Client: The target is a DUF302 domain-containing protein from Actinomycetes.

Target sequence: MDAYADPDGELGIGTVVHGDFDEVVERTRAAIAEGGFGVLTEIDVTATLRDKLGREIERLLILGACNPAFAAEALDASRDVSLVMPCNVVVREDPALGADAVRVVAMSPAAMGRMAGVAGLGDLMGRAEEMMRGIIGSLE

Starting binder sequence: SEKERVERIKRFLEYLLKGMEKHPGDKWYFELLRDVIEKLSKKFKNKKELKDLFEEIERKIEEALSQ

Co-folded model of the target and the binder:
């Protein structure tokens, strides 16, 4: 089974998960928890755009994942890292994939570290990256 | 196929059973699992193959949260 993120993997760590959308969301929430992260936020983008603008898009949910120990270390280095936390995990339908496959893409912690521009975060973000890759890989 | 869907969920529930052993005393982990299982059990309420697994997981979650 070829379950790759698309070529923009520099920003994200992604895979394709077989199942319907609601099943994949629950499996993703559980995988995040098994990996030691909490799910702090959930944003139903599809419902928000429909309710606020009357616009329809495919189902798209953003889960905000946070490991408290990692967050504490990152904030100790700089409070400005809060601009890029929590780590978002996007679960979305993709018309190109058909009805029984769902795309799951986590924000790369290494990319977050580079965007934040805070010296000394590289090792922490690398460890978070490995954990997130394990989480996403468990969905395959 | 519907058979494949049920088998994927069965394997997932078995995965959760194993994972619970690694999180003793983790209240937030079990509170999240309670929500996950509530939603999945409603979706699969008519699948007799999964009933015992859901019930076992629900019992273990309740035990963990009652401490």

Consultant: Every structure and outcome here is computed rather than measured, with each effect judged by comparing predicted interfaces.

Client: What happens when the binder's Leu33, which only grazes target Ala30 from the second helix, is swapped to Ile?

Consultant: The swap is predicted to weaken binding, and the variant has no reliable placement on the target. Isoleucine branches close to the backbone, so it may fit this helical position less comfortably than leucine.

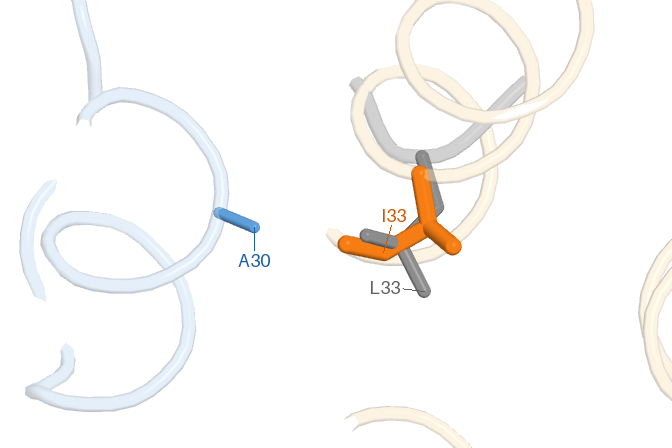
Leu33 to Ile beside target Ala30, with the old side chain gray, the new one orange and target residues blue. Here and below, any dashes link polar atoms that lie close in one sampled model; the text follows the consensus of the predictions, so the two can differ.

Client: On the same helix, Lys39 lies against target Glu26 and forms a salt bridge with it, close to the like charge of target Arg29. What about Lys39 to Gly?

Consultant: Predicted affinity falls sharply, and no dependable bound arrangement emerges. Glycine has no side chain for packing or charge pairing, and its flexibility probably loosens the helix too.

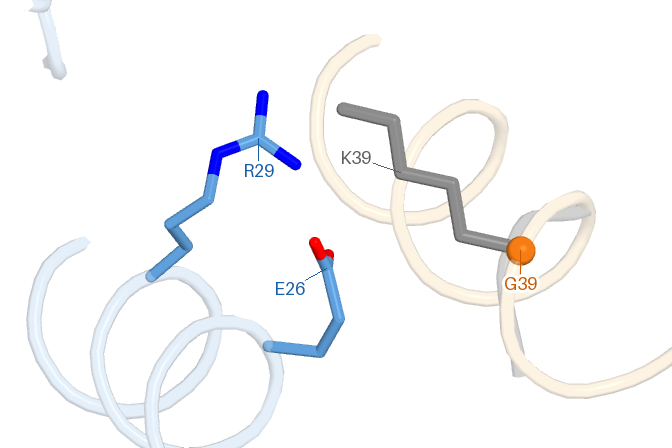
Lys39 to Gly, overlaid on the earlier design's pose, with target Glu26 and Arg29.

Client: The binder's Leu40 also rests on target Glu26. How does Leu40 to Ser fare?

Consultant: It is a much poorer predicted binder, with an uncertain position on the target. Even a charged residue like glutamate has a carbon stem to pack against, and small, polar serine likely cannot cover it as leucine does.

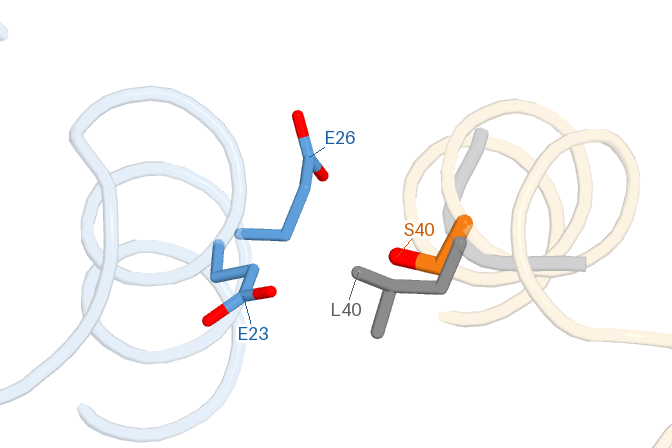
Leu40 to Ser, overlaid on the earlier design's pose, with target Glu23 and Glu26.

Client: His23, in a binder loop, touches target Glu34 and hydrogen-bonds to it. What does His23 to Asn do?

Consultant: The modelled interface deteriorates, leaving no trustworthy view of the new contacts. Asparagine can donate hydrogen bonds too, but it is shorter and may struggle to reach that glutamate.

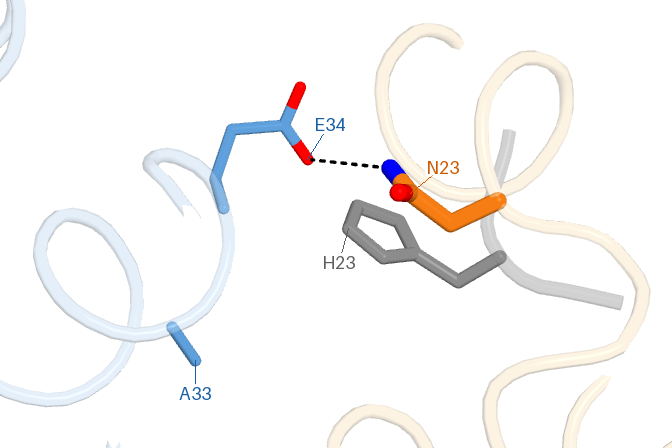
His23 to Asn, with target Ala33 and Glu34.

Client: In the binder's first helix, Phe12 lies across target Arg27 and Ala30. And Phe12 to Val?

Consultant: Predicted affinity falls, and the binder's placement becomes unclear. A flat ring can span an arginine's stem and an alanine's methyl group, a surface valine is probably too small to cover.

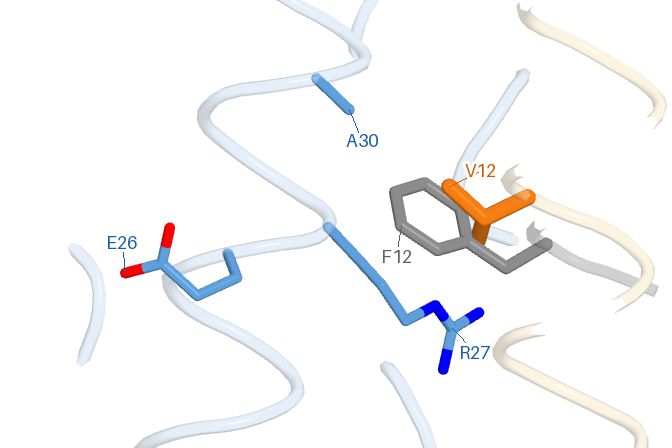
Phe12 to Val, with target Glu26, Arg27 and Ala30.

Client: Further along that helix, Tyr15 leans on target Glu34. What comes of Tyr15 to Lys?

Consultant: This swap is predicted to strengthen binding, so the variant becomes the best design so far and the base for what follows. The lysine makes no lasting contact with the target, so contacts don't explain the gain. A positive charge may simply suit the acidic surroundings.

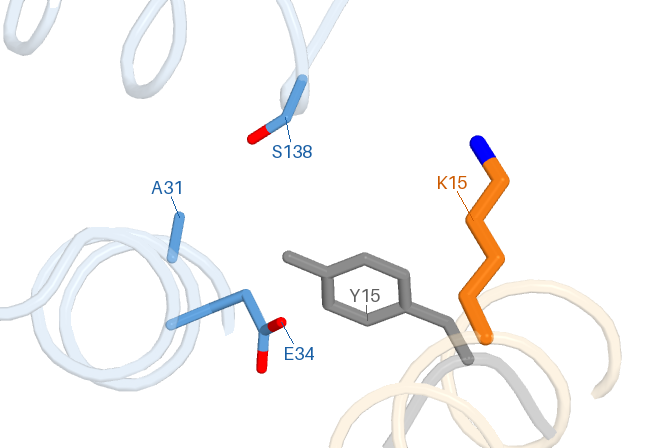
Tyr15 to Lys, with target Ala31, Glu34 and Ser138.

Client: Val36, on the binder's second helix, sits against target Glu26. How about Val36 to Lys?

Consultant: The modelled interface deteriorates badly, with no convincing docked position. Lysine near a glutamate looks attractive, but target Arg29 is also close, and the spot may only have room for a compact, nonpolar group.

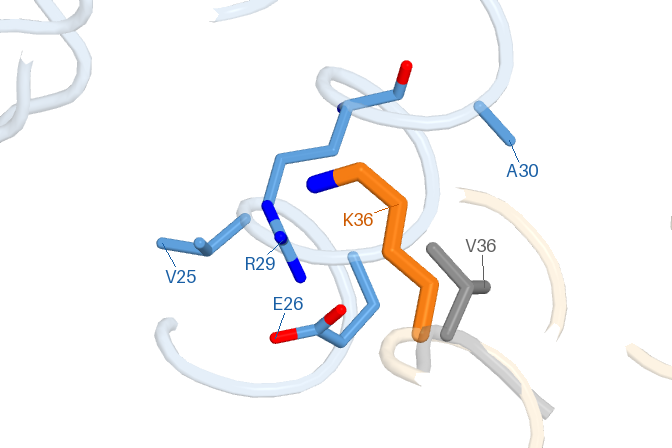
Val36 to Lys, overlaid on the earlier design's pose, with target Val25, Glu26, Arg29 and Ala30.

Client: And Val36 to Arg, at that same contact with target Glu26?

Consultant: Predicted affinity falls far below that of the best design so far, and again the placement is unreliable. Both long, positive side chains fare poorly, which suggests crowding or charge repulsion. Valine stays.

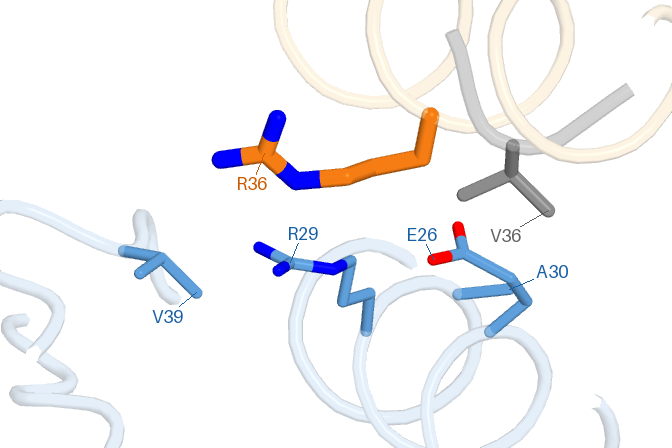
Val36 to Arg, with target Glu26, Arg29, Ala30 and Val39.

Client: Trp28, early in the binder's second helix, covers target Gly38, Leu40 and Pro68. What is the effect of Trp28 to Ile?

Consultant: The variant is a poorer predicted binder. Isoleucine keeps no consistent contact with the target, probably because it lacks the reach and broad face of an aromatic ring.

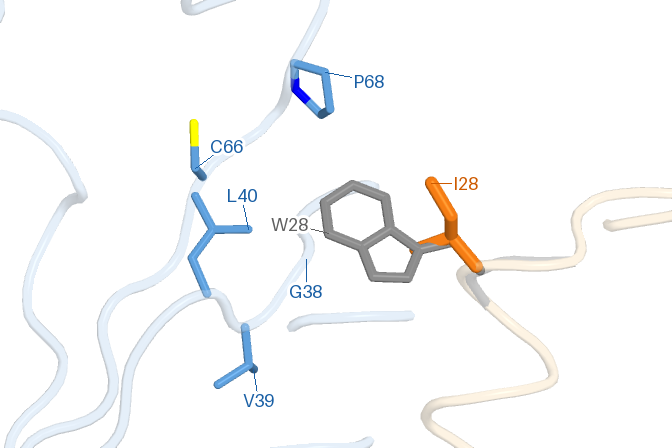
Trp28 to Ile, with target Gly38, Val39, Leu40, Cys66 and Pro68.

Client: Further down that helix, Lys43 forms a salt bridge with target Asp20 and touches target Glu23. What about Lys43 to Glu?

Consultant: It is predicted to weaken binding. The binder sits differently on the target, and the new glutamate finds no stable partner. Placing a negative charge beside these acidic residues likely turns attraction into repulsion.

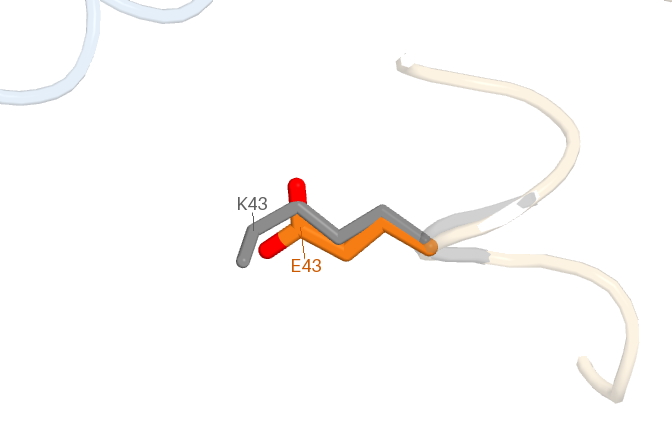
Lys43 to Glu, with the old binder overlaid on the new pose.

Client: Back at the binder's Lys39, which packs and pairs its charge with target Glu26, how does Lys39 to His compare?

Consultant: Predicted affinity falls. Histidine still touches target Glu26 and hydrogen-bonds to it, but the salt bridge is gone. The binder's Asp35 is no longer near the like charge of that glutamate, apparently too little to compensate. Taken with the glycine result, this suggests that packing helps here and a long, positive side chain helps more.

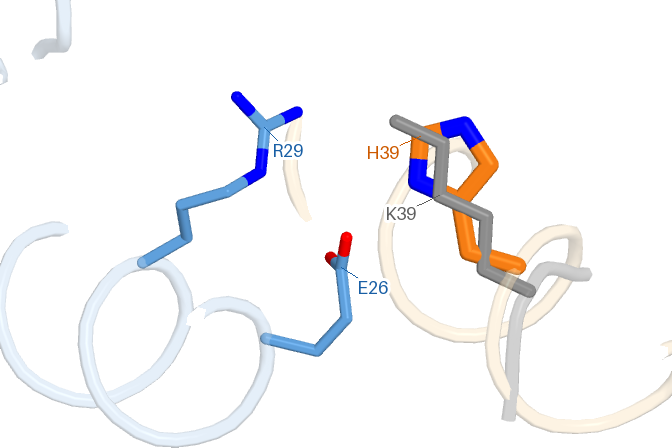
Lys39 to His, with target Glu26 and Arg29.

Client: Leu32, on the binder's second helix, contacts target Arg29, Ala33 and Val39. What happens with Leu32 to Gln?

Consultant: The modelled interface improves, and Gln32 joins Lys15 in the best design so far. Glutamine lies against target Ala33 and Gly38 and hydrogen-bonds to the backbone of target Phe37 and Val39. Nearby, binder Trp28 now reaches target Phe37 and binder Val36 reaches target Arg29. Binder Asp35 loses both its salt bridge to target Arg29 and its closeness to the like charge of target Glu26. A polar side chain may suit this exposed backbone better than leucine, though the gain cannot be pinned on the hydrogen bonds alone.

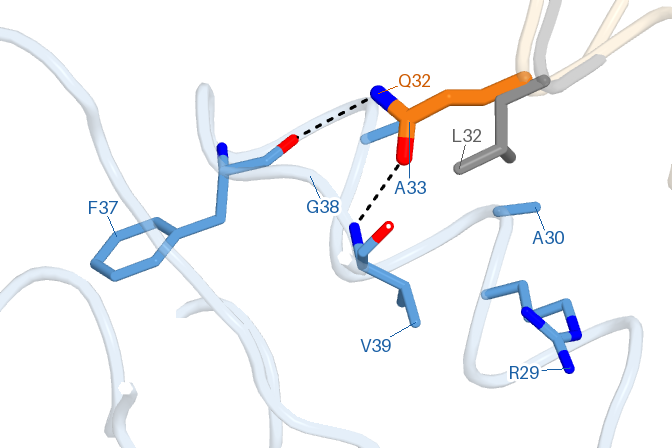
Leu32 to Gln, with target Arg29, Ala30, Ala33, Phe37, Gly38 and Val39.

Client: The binder's Trp28 now spans target Phe37, Gly38, Leu40 and Pro68. What does Trp28 to Tyr give?

Consultant: Predicted affinity is essentially unchanged, so tryptophan stays. Tyrosine keeps target Gly38 and Pro68 but lets go of Phe37 and Leu40, while binder Gln32 stops touching target Gly38. A smaller ring seems to cover enough of the patch.

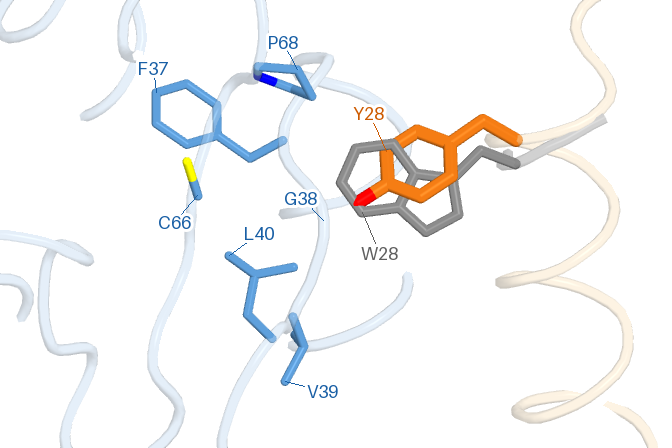
Trp28 to Tyr, with target Phe37, Gly38, Val39, Leu40, Cys66 and Pro68.

Client: And Trp28 to Phe, on the same patch?

Consultant: The modelled interface holds level, and the swap is not carried forward. Phenylalanine contacts target Phe37, Gly38 and Pro68, missing only Leu40. With all three aromatics comparable and isoleucine behind, the ring itself is probably what matters.

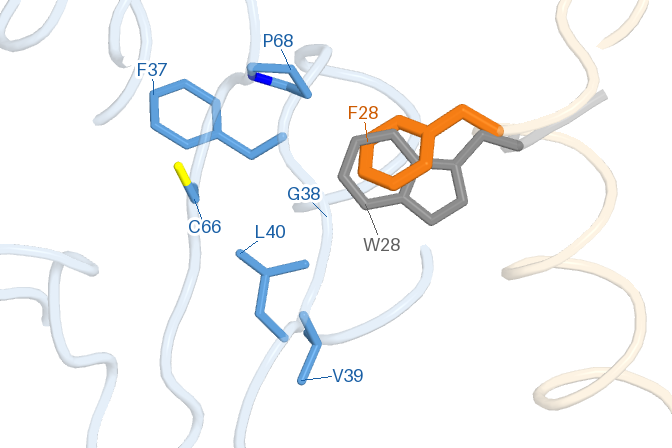
Trp28 to Phe, with target Phe37, Gly38, Val39, Leu40, Cys66 and Pro68.

Client: Gly19, in the binder's first helix, just brushes target Glu34. How does Gly19 to Tyr turn out?

Consultant: It is predicted to weaken binding greatly. Tyrosine does settle against target Glu34, but binder His23 loses its hydrogen bond and packing there. Binder Trp28 also trades target Leu40 for Gly36. The bulky ring appears to displace the loop histidine, so glycine may be useful for the room it leaves.

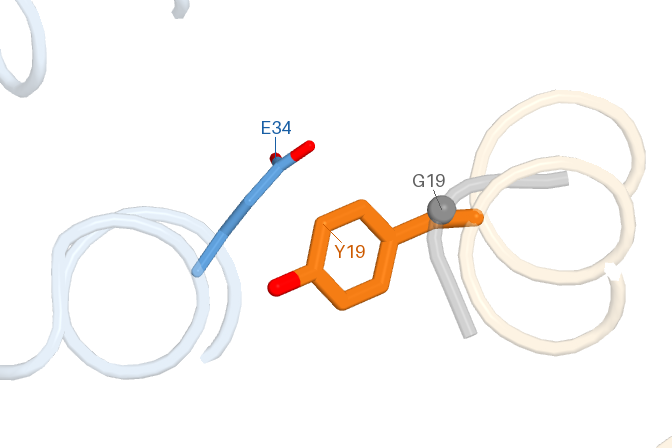
Gly19 to Tyr, with target Glu34.

Client: What about His23 to Lys, in the binder loop where histidine touches and hydrogen-bonds to target Glu34?

Consultant: The variant is a comparable predicted binder, and histidine is kept. Lysine still rests on target Glu34 and hydrogen-bonds to its backbone. Unlike asparagine, it seems long enough to maintain the link.

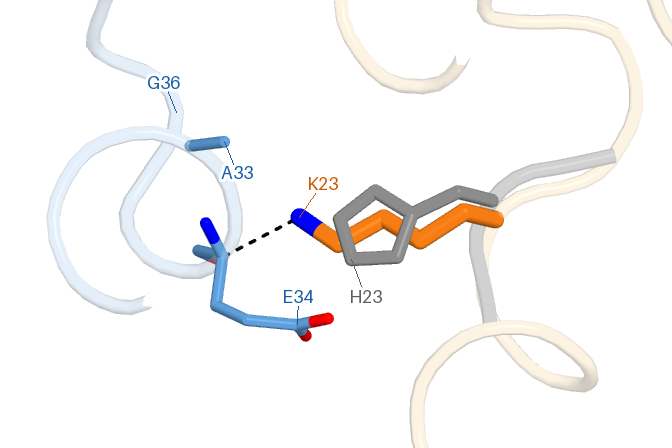
His23 to Lys, with target Ala33, Glu34 and Gly36.

Client: The binder's Gln32 touches target Ala33 and Gly38 and bonds to the backbone of target Phe37 and Val39. What follows from Gln32 to Glu?

Consultant: Predicted affinity hardly moves, so glutamine remains. Glutamate keeps only the contact with target Ala33, and binder Trp28 loses target Phe37. The backbone hydrogen bonds therefore look dispensable. Polarity at this size may be what counts, or nearby target Arg29 may favor the negative charge, though no salt bridge appears.

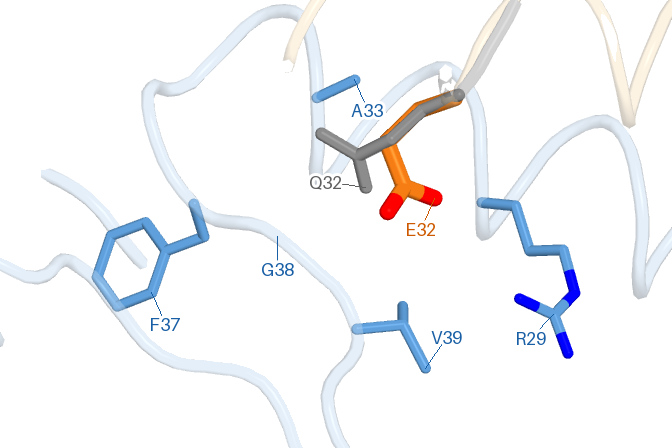
Gln32 to Glu, with target Arg29, Ala33, Phe37, Gly38 and Val39.

Client: Phe44, on the binder's second helix, presses against target Glu23. How about Phe44 to Ile?

Consultant: The modelled interface is about as good as before, and phenylalanine stays. Isoleucine only skims target Glu23. Binder Lys43 gains packing and a salt bridge with target Asp22, while binder Lys39 loses its salt bridge to target Glu26, so the changes may cancel out.

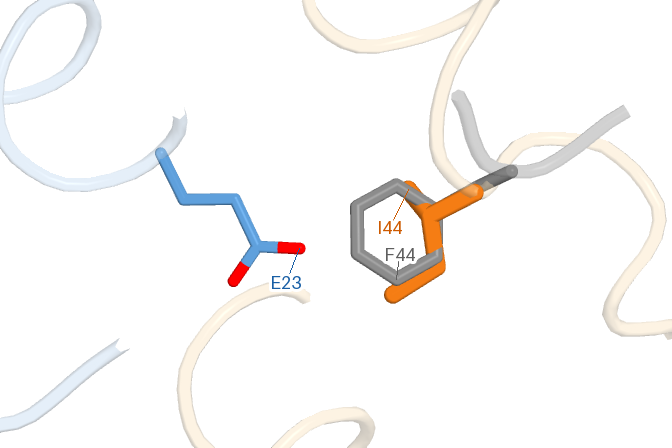
Phe44 to Ile, with target Glu23.

Client: In the best design so far, Lys43 pairs with target Asp20 and touches target Glu23. What does Lys43 to Arg do?

Consultant: Predicted affinity rises, and the swap is kept. Arginine retains the packing against target Glu23 and forms salt bridges with target Asp20, Asp22 and Glu23. Its broad, positive tip can engage several acids at once, which likely explains the gain and fits the loss with glutamate. Elsewhere, binder Arg8 now touches target Gly19, and binder Lys15 hydrogen-bonds to the backbone of target Ser138.

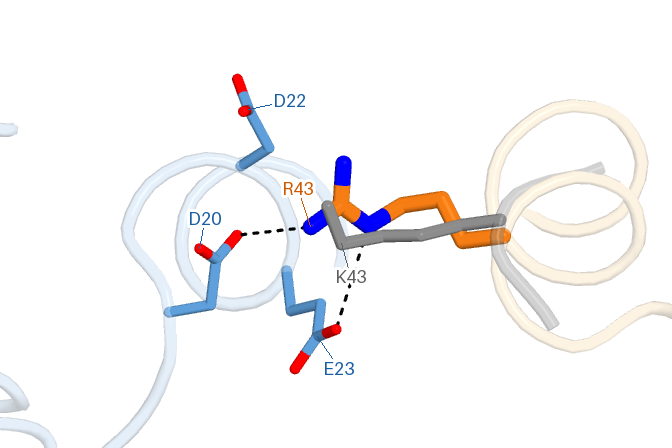
Lys43 to Arg, with target Asp20, Asp22 and Glu23.

Client: Which design comes out best overall?

Consultant: The one combining Tyr15 to Lys, Leu32 to Gln and Lys43 to Arg. It is a far better predicted binder than the start, and its interface is modelled with confidence.

Final binder sequence: SEKERVERIKRFLEKLLKGMEKHPGDKWYFEQLRDVIEKLSKRFKNKKELKDLFEEIERKIEEALSQ

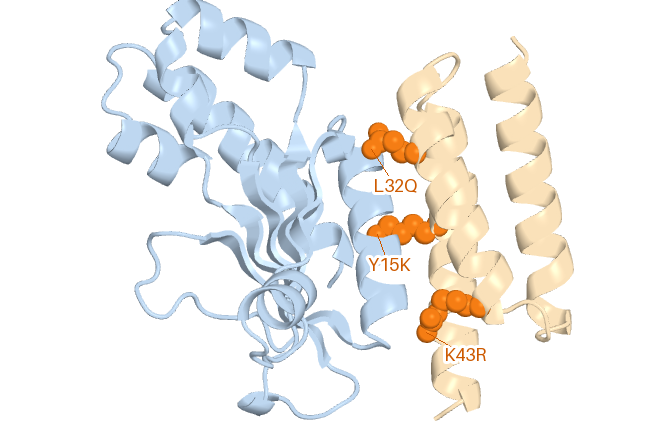
The whole final complex, with the target pale blue, the binder pale orange and the side chains that differ from the start as orange spheres.

Client: So what does this target want from a binder?

Consultant: The predictions favor long, positive side chains facing its acidic residues: arginine at binder position 43 for target Asp20, Asp22 and Glu23, and lysine at 39 for target Glu26. Lysine also does better than tyrosine at 15. Binder Arg5 and Arg8 form salt bridges with target Glu23 and Asp100 respectively, though no variant tests them.

They also favor close nonpolar packing along the target helix from Glu23 to Ala30, supplied by binder Phe12, Leu33, Val36 and Leu40, while position 44 accepts phenylalanine or isoleucine. Around target Gly38, the preference is for an aromatic ring at binder position 28 and glutamine or glutamate at 32. Target Glu34 is served by histidine or lysine at binder position 23, alongside the binder's untested Tyr29.

The largest predicted losses come from putting glycine at binder position 39, serine at 40, a long positive residue at 36 or a bulky ring at 19. The predictions also argue against a negative charge at 43, histidine at 39, asparagine at 23, valine at 12 and isoleucine at 28 or 33.